How can one small protein grip a surface that mixes exposed backbone, hydrophobic side chains and scattered charges? That was the problem posed by this site on an AAA family ATPase from Nocardiaceae, where helices lie beside strands and any polar group that a binder buries needs a substitute for water.

The target, possibly a single domain of the protein, had this sequence: MIRVLVGPPCAGKSTYIAEHAEPGDTIVDFDALAKAFGSTAHHDTPLSMRRVVHAARHAAITQILMGRVENAWIIDTDPTRMMKAQYRRAGAEIVLLDPGLADCLQRAAEDNRPDWTADQIRRWYRMRKTA

The starting binder was a nanobody: DVQLVESGGGLVQPGGSLRLSCAASGFTSSILDMGWFRQAPGKEREFIGAIWWKTGAPYYAVSEKGRFTISRDNSKNTLYLQMNSLRPEDTAVYYCAAVTRPPRGIRDPASWAYWGQGTLVTVSS

In silico complex, binder last:
């Protein structure tokens, strides 16, 4: 089973996976990949490393959608229409984790996220209204 | 004994609103998730959404543009489903479900361990 977690920044997607994944599940999480590549930045990965992490993330998602693993979790904050179609074609369950704007903003502040995180959260909710 | 009891079903006109409740009792292990399914006549049970009980954060397998909202009252151990802008195709028996362990497939009814008896919602003129 492929499960795709959608939701704004600071919705708790990684924590949800930690509580719901079983040993052996494949997990595609940008921040976890960044740490594996040597990043020590807290949700503020340097630009050059971000490009490497995005390439690795994309390759992993491609293999998962080809059916290379039995169970997988993919964190995808705001998938494009094309990505949603690919997820559905692969039989993935898309889960929208939505604690609300105020809760996400509070969590961003409590987690010492970069200042631009609040703008990303607000943008995510604005785009949901128009989608 | 574990019990999930749905309430709030009934007859409503198209465009109307309805709020369903599900009271949970008798759990000896912590609830991990509670959620809502529905079954229209002649169709399979369909997942609507759930609450990650620890945080109260709702999640949905189907993207609805604000028509359905899932919430909870932790002090009353009660799950809610707010349904707005109701349509005839929303006519179904609505079921509450719960798990104390991670479901392998969120949309798969067989992955959910505890079930209520259901409450009928009819959307008709």
């Amino acid at each position: 089973m492929i499960r795709v977690l959608v939701g704004p920044p600071c919705a708790g997607k990684s924590t949800y996976i930690a509580e719901h994944a079983e040993p052996g599940d494949t997990i595609v999480d940008f921040d976890a990949l960044a740490k594996a590549f040597g990043s020590t930045a807290h949700h503020d990965t340097p630009l050059s490393m971000r490009r490497v992490v995005h390439a690795a993330r994309h390759a992993a998602i491609t293999q998962i959608l080809m059916g290379r693993v039995e169970n997988a979790w993919i964190i995808d904050t705001d998938p494009t229409r094309m990505m949603k179609a690919q997820y559905r074609r692969a039989g993935a369950e898309i889960v929208l984790l939505d604690p609300g704007l105020a809760d996400c903003l509070q969590r961003a502040a409590e987690d010492n996220r970069p200042d631009w995180t609040a703008d990303q959260i607000r943008r995510w909710y604005r785009m949901r209204k128009t989608a | 004994d574990v019990q999930l009891v749905e309430s709030g079903g009934g007859l409503v006109q198209p465009g109307g609103s309805l709020r369903l409740s599900c009271a949970a009792s008798g759990f000896t292990s912590s609830i991990l998730d509670m959620g809502w399914f529905r079954q229209a006549p002649g169709k399979e049970r369909e997942f609507i959404g759930a609450i990650w009980w620890k945080t109260g954060a709702p999640y949905y397998a189907v993207s609805e543009k604000g028509r359905f909202t899932i919430s909870r009252d932790n002090s009353k151990n009660t799950l809610y489903l707010q349904m707005n802008s109701l349509r005839p195709e929303d006519t179904a028996v609505y079921y509450c479900a719960a798990v104390t362990r991670p479901p392998r497939g969120i949309r798969d009814p067989a992955s959910w361990a505890y079930w209520g008896q259901g409450t009928l919602v009819t959307v008709s003129s």

Residues are numbered sequentially along each chain, without an antibody numbering scheme. Every structure and binding outcome here was computed, and none was measured. Each replacement was made on the current lead, initially the starting nanobody, and compared with it.

## Trial 1: R104E

Let us begin in the binder's CDR3. Arg104 formed a salt bridge with the target's Asp25, lay against Glu22 and hydrogen-bonded to Asn71, while its backbone bonded to the like-charged target Arg3. With glutamate there, computed binding went down sharply. No reliable pose emerged, but a negative charge would plausibly be unwelcome beside two acidic residues.

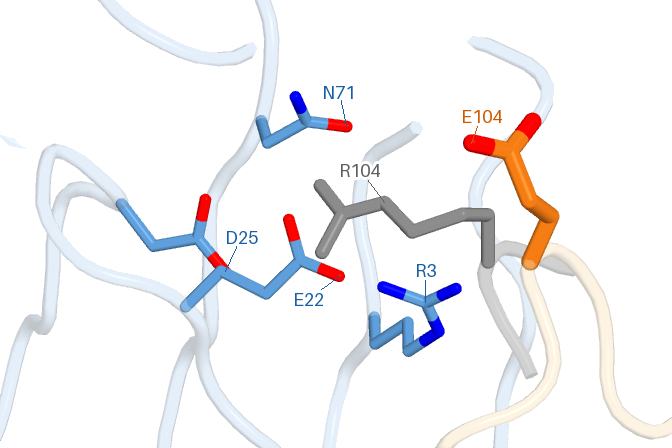
R104E is shown with the old side chain in gray, the new one in orange, and target Arg3, Glu22, Asp25 and Asn71 in blue. Dashes in these pictures mark polar contacts in a single prediction; the text counts only contacts that most of the models share.

## Trial 2: W52I

In CDR2, the binder's Trp52 rested on target Thr15, Tyr16, Glu19, His20 and Leu97, and hydrogen-bonded to Glu19. The isoleucine variant was predicted to bind far worse. Its placement was uncertain, although a small branched side chain probably could not replace the indole's broad face and hydrogen-bond donor.

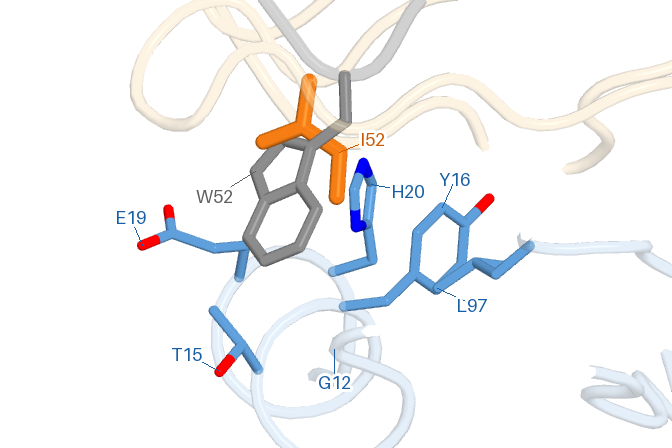
W52I appears among target Gly12, Thr15, Tyr16, Glu19, His20 and Leu97.

## Trial 3: D108E

Asp108, in CDR3, only grazed the target's Glu93. Lengthening it to glutamate reduced predicted binding. There was no dependable model of the complex, and so faint an original contact did not explain the loss.

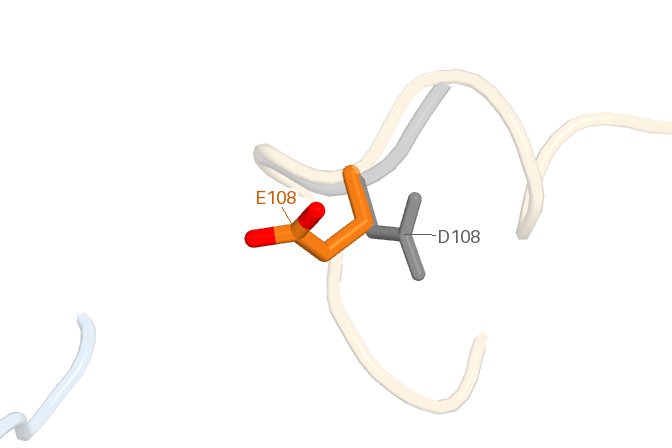
D108E is shown with no target residue near enough to be drawn.

## Trial 4: P103D

The backbone of CDR3's Pro103 hydrogen-bonded to target Arg3. Aspartate in its place was far inferior by the score and left the pose unresolved. Proline restricts the backbone, so its ring may have been holding the loop in shape.

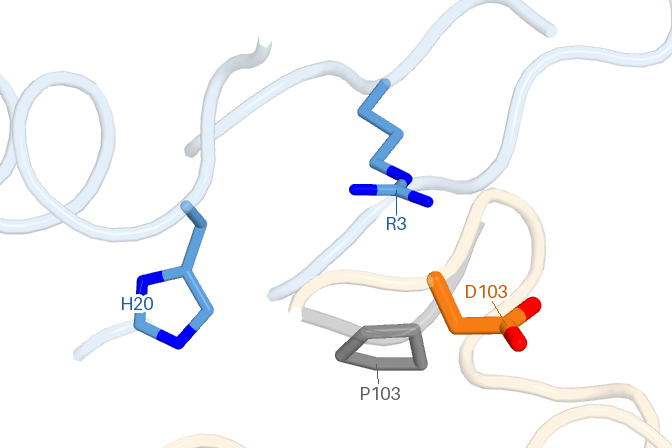
P103D is seen beside target Arg3 and His20.

## Trial 5: D33H

Over in CDR1, Asp33 touched the target's His20 and hydrogen-bonded to it. When it became histidine, computed binding fell steeply. The new contacts could not be trusted, but the target histidine may have preferred a compact carboxylate as its partner.

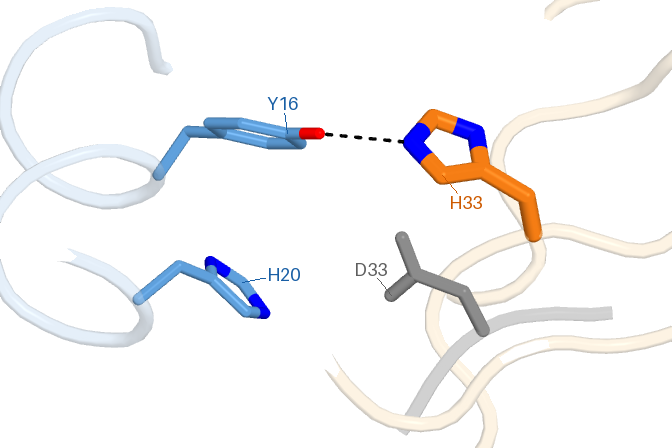
D33H is drawn with target Tyr16 and His20.

## Trial 6: R104Q

This replacement put neutral glutamine where the binder's Arg104 had met target Arg3, Glu22, Asp25 and Asn71. Predicted binding was greatly reduced, with no convincing pose. Charge repulsion alone therefore seemed insufficient to explain the earlier glutamate result.

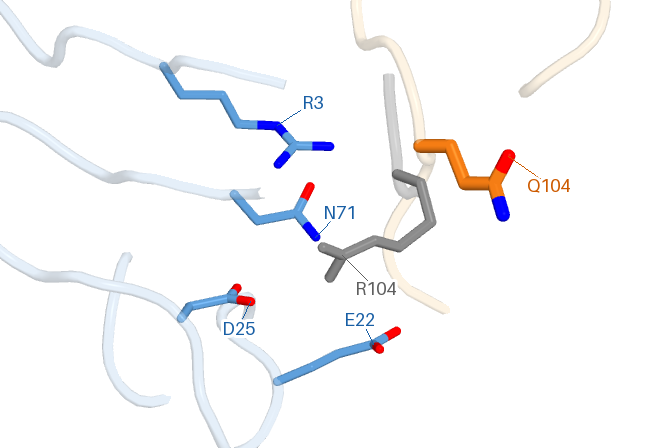
R104Q appears with target Arg3, Glu22, Asp25 and Asn71.

## Trial 7: D33S

Serine, small and polar, replaced the binder's Asp33, the hydrogen-bond partner of target His20. The variant was predicted to bind much worse and could not be placed reliably. Since both a larger and a smaller residue had fared badly, the missing carboxylate was a likelier cause than size.

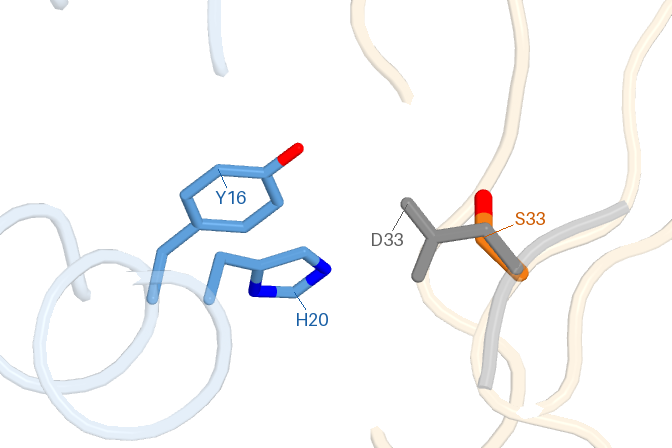
D33S is laid onto the earlier design's pose, beside target Tyr16 and His20.

## Trial 8: Y59F

Tyr59 of CDR2 lay against target Tyr16, Val95 and Leu97 and hydrogen-bonded to Tyr16. Removing its hydroxyl left predicted binding essentially unchanged, and the current lead stayed. Phenylalanine lost the hydrogen bond but kept the packing, suggesting that the ring mattered most. Elsewhere, binder Arg104 lost its contacts with target Glu22 and Asp25, along with its closeness to the charge of Arg3.

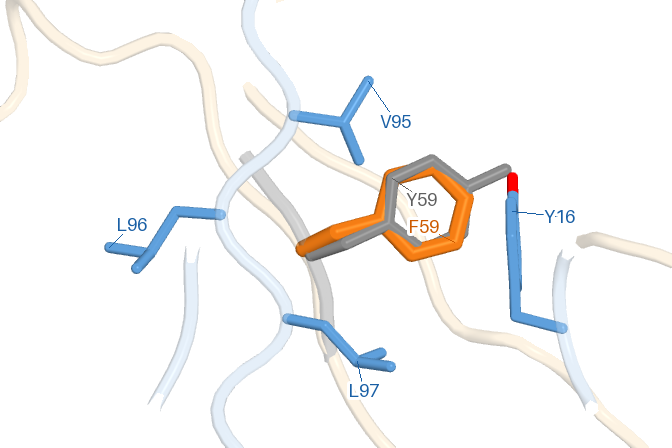
Y59F is shown against target Tyr16, Val95, Leu96 and Leu97.

## Trial 9: R104W

Could bulk stand in for charge? Tryptophan replaced binder Arg104, which had paired with target Asp25 and leaned on Glu22. Computed binding went down a long way, and no clear arrangement emerged. A rigid aromatic group apparently could not do the job of a flexible, charged one.

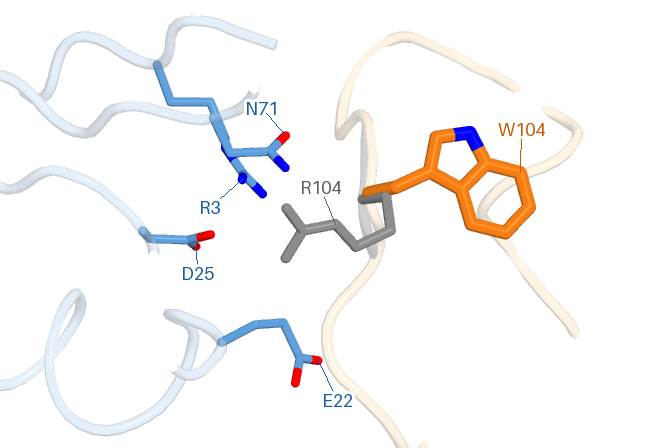
R104W is seen with target Arg3, Glu22, Asp25 and Asn71.

## Trial 10: P58S

Pro58 in CDR2 sat against the target's Asp98, and their backbones shared a hydrogen bond. Serine was inferior by the score, and its contacts remained uncertain. Serine could in principle make the same backbone bond, so the cost may have come from losing proline's rigidity or packing.

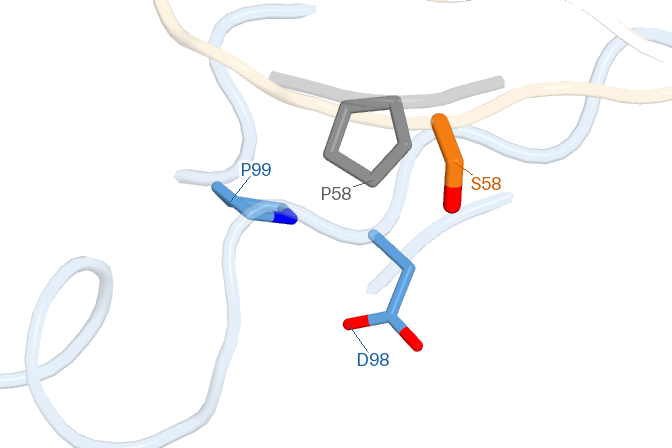
P58S appears next to target Asp98 and Pro99.

## Trial 11: R104S

Here a short serine replaced the binder arginine that had reached target Glu22, Asp25 and Asn71. It was predicted to bind far worse, without a trustworthy pose. Together, the replacements at this position suggested a need for arginine's reach and positive charge. The salt bridge alone was a doubtful explanation, because Y59F had lost it at no evident cost.

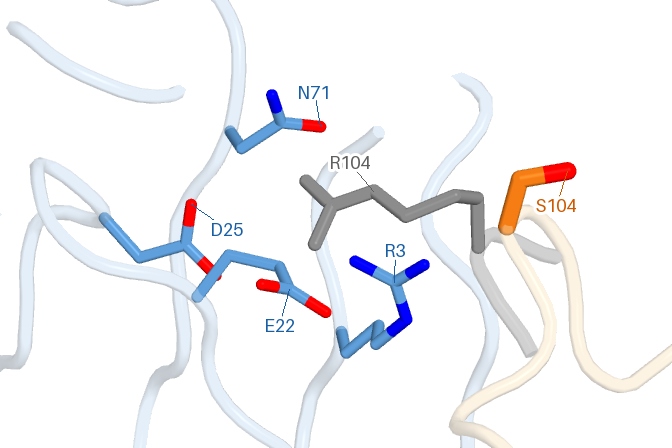
R104S is drawn near target Arg3, Glu22, Asp25 and Asn71.

## Trial 12: A57I

Ala57 in CDR2 made only glancing contact with target Leu97 and Pro99. With isoleucine, computed binding went up greatly, and this variant became the current lead. Ile57 packed against both residues and the target's Arg107, probably filling space that a methyl group had left open. Binder Lys54 also gained packing with target Glu19, as did binder Val62 with target Val95.

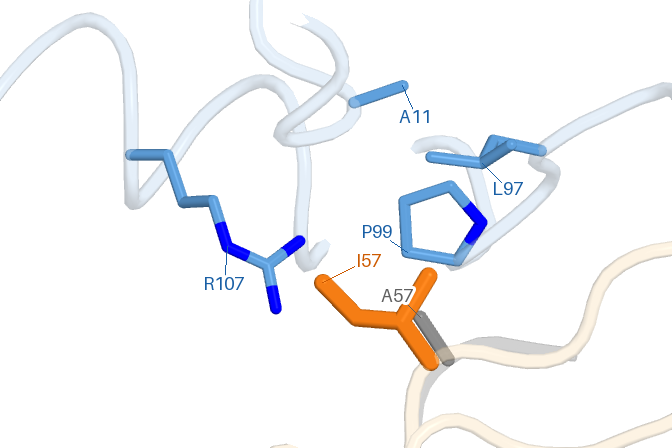
A57I is shown among target Ala11, Leu97, Pro99 and Arg107.

## Trial 13: I106M

With A57I in place, CDR3's Ile106 touched target Val95 and bonded through its backbone to Glu93. Methionine improved predicted binding and was carried forward. It kept those contacts and also reached target Arg3, Leu5, Tyr16 and Trp73, likely because an unbranched, flexible chain could extend farther into this largely hydrophobic patch.

Other contacts shifted too. Binder Pro58 took over from Ile57 in touching target Pro99, binder Tyr60 met target Asp98, and binder Arg104 left target Glu22.

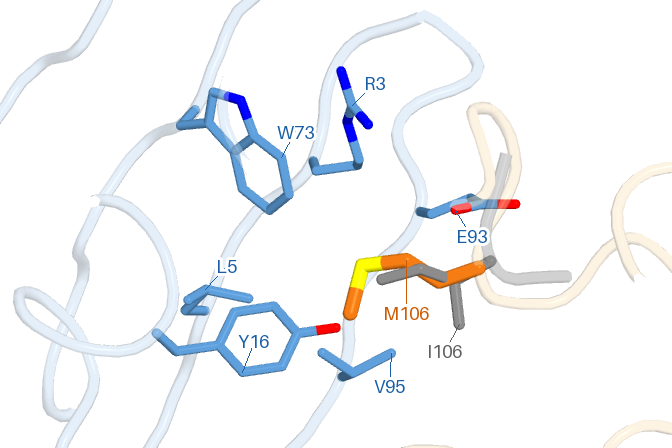
I106M appears with target Arg3, Leu5, Tyr16, Trp73, Glu93 and Val95.

## Trial 14: R107T

The binder's own Arg107, in CDR3, lay against target Glu93 and Val95. It hydrogen-bonded to the backbone of target Ile94 and, through its own backbone, to Glu93. Threonine was superior by the score and joined the current lead.

Thr107 gave up the Ile94 and Val95 contacts but kept those with Glu93 and added a side-chain hydrogen bond to it. A short hydroxyl-bearing residue may have suited that carboxylate while sacrificing less freedom of motion. Binder Pro103 meanwhile lost its bond to target Arg3, suggesting that this bond was dispensable.

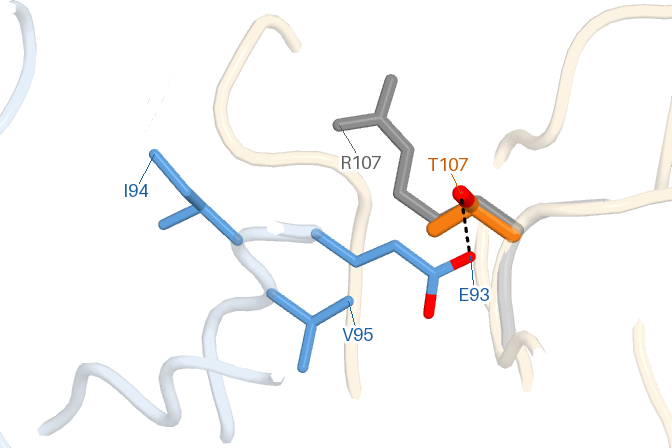
R107T is seen alongside target Glu93, Ile94 and Val95.

## Trial 15: P58Y

Binder Pro58 now rested on target Asp98 and Pro99, with its backbone still bonded to Asp98. Tyrosine sent computed binding sharply down. The backbone bond survived but the packing disappeared, and binder Leu32 and Lys54 lost their hold on target Glu19. As with serine, the likely problem was the loss of proline's compact, rigid ring.

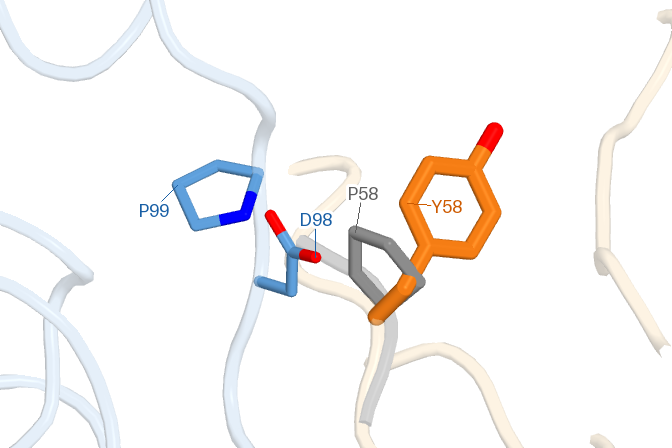
P58Y is drawn beside target Asp98 and Pro99.

## Trial 16: K54R

Lys54 in CDR2 touched target Glu19 and formed a salt bridge with it. Arginine left predicted binding about the same and was not kept. It preserved the salt bridge without the packing, while binder Ile57 regained contact with target Pro99. Either positive residue seemed adequate.

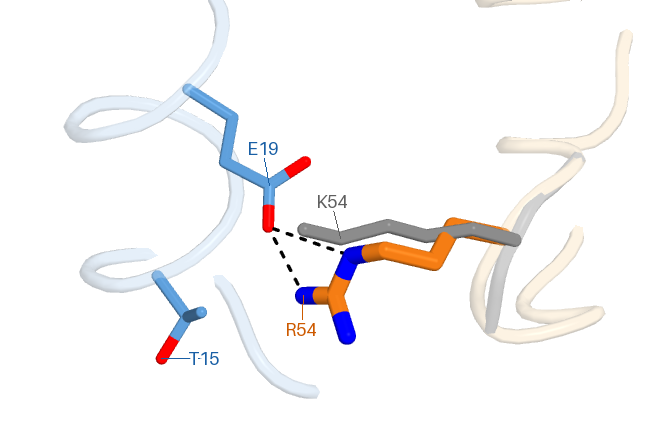
K54R is shown with target Thr15 and Glu19.

## What the predictions favored

The highest-ranked variant carried A57I+I106M+R107T. It had a confidently modelled interface and was predicted to bind far better than the start.

Its sequence was: DVQLVESGGGLVQPGGSLRLSCAASGFTSSILDMGWFRQAPGKEREFIGAIWWKTGIPYYAVSEKGRFTISRDNSKNTLYLQMNSLRPEDTAVYYCAAVTRPPRGMTDPASWAYWGQGTLVTVSS

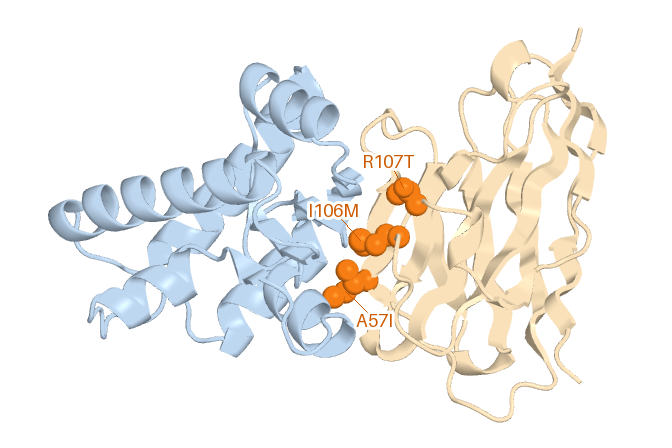
The whole final complex is shown with the target in pale blue, the binder in pale orange, and side chains that differ from the start as orange spheres.

So what did this target want? Against its helical Tyr16, Glu19 and His20, the predictions favored a carboxylate at binder position 33 and tryptophan at 52, with either lysine or arginine at 54. Along the target stretch from Glu93 to Pro99, binder Pro58 and Tyr60 supplied backbone pairing. The preferred side chains there were a hydrophobic one larger than alanine at 57, proline at 58, a long, flexible methionine at 106 and a short hydrogen-bonding threonine at 107. Either tyrosine or phenylalanine served at 59.

The predictions argued against replacing binder Asp33, Trp52, Pro58 or Pro103, and against lengthening Asp108. They also favored keeping Arg104, although it was varied only in the starting design and was not among the final contacts. Overall, they rewarded fuller hydrophobic packing around an otherwise preserved set of loops.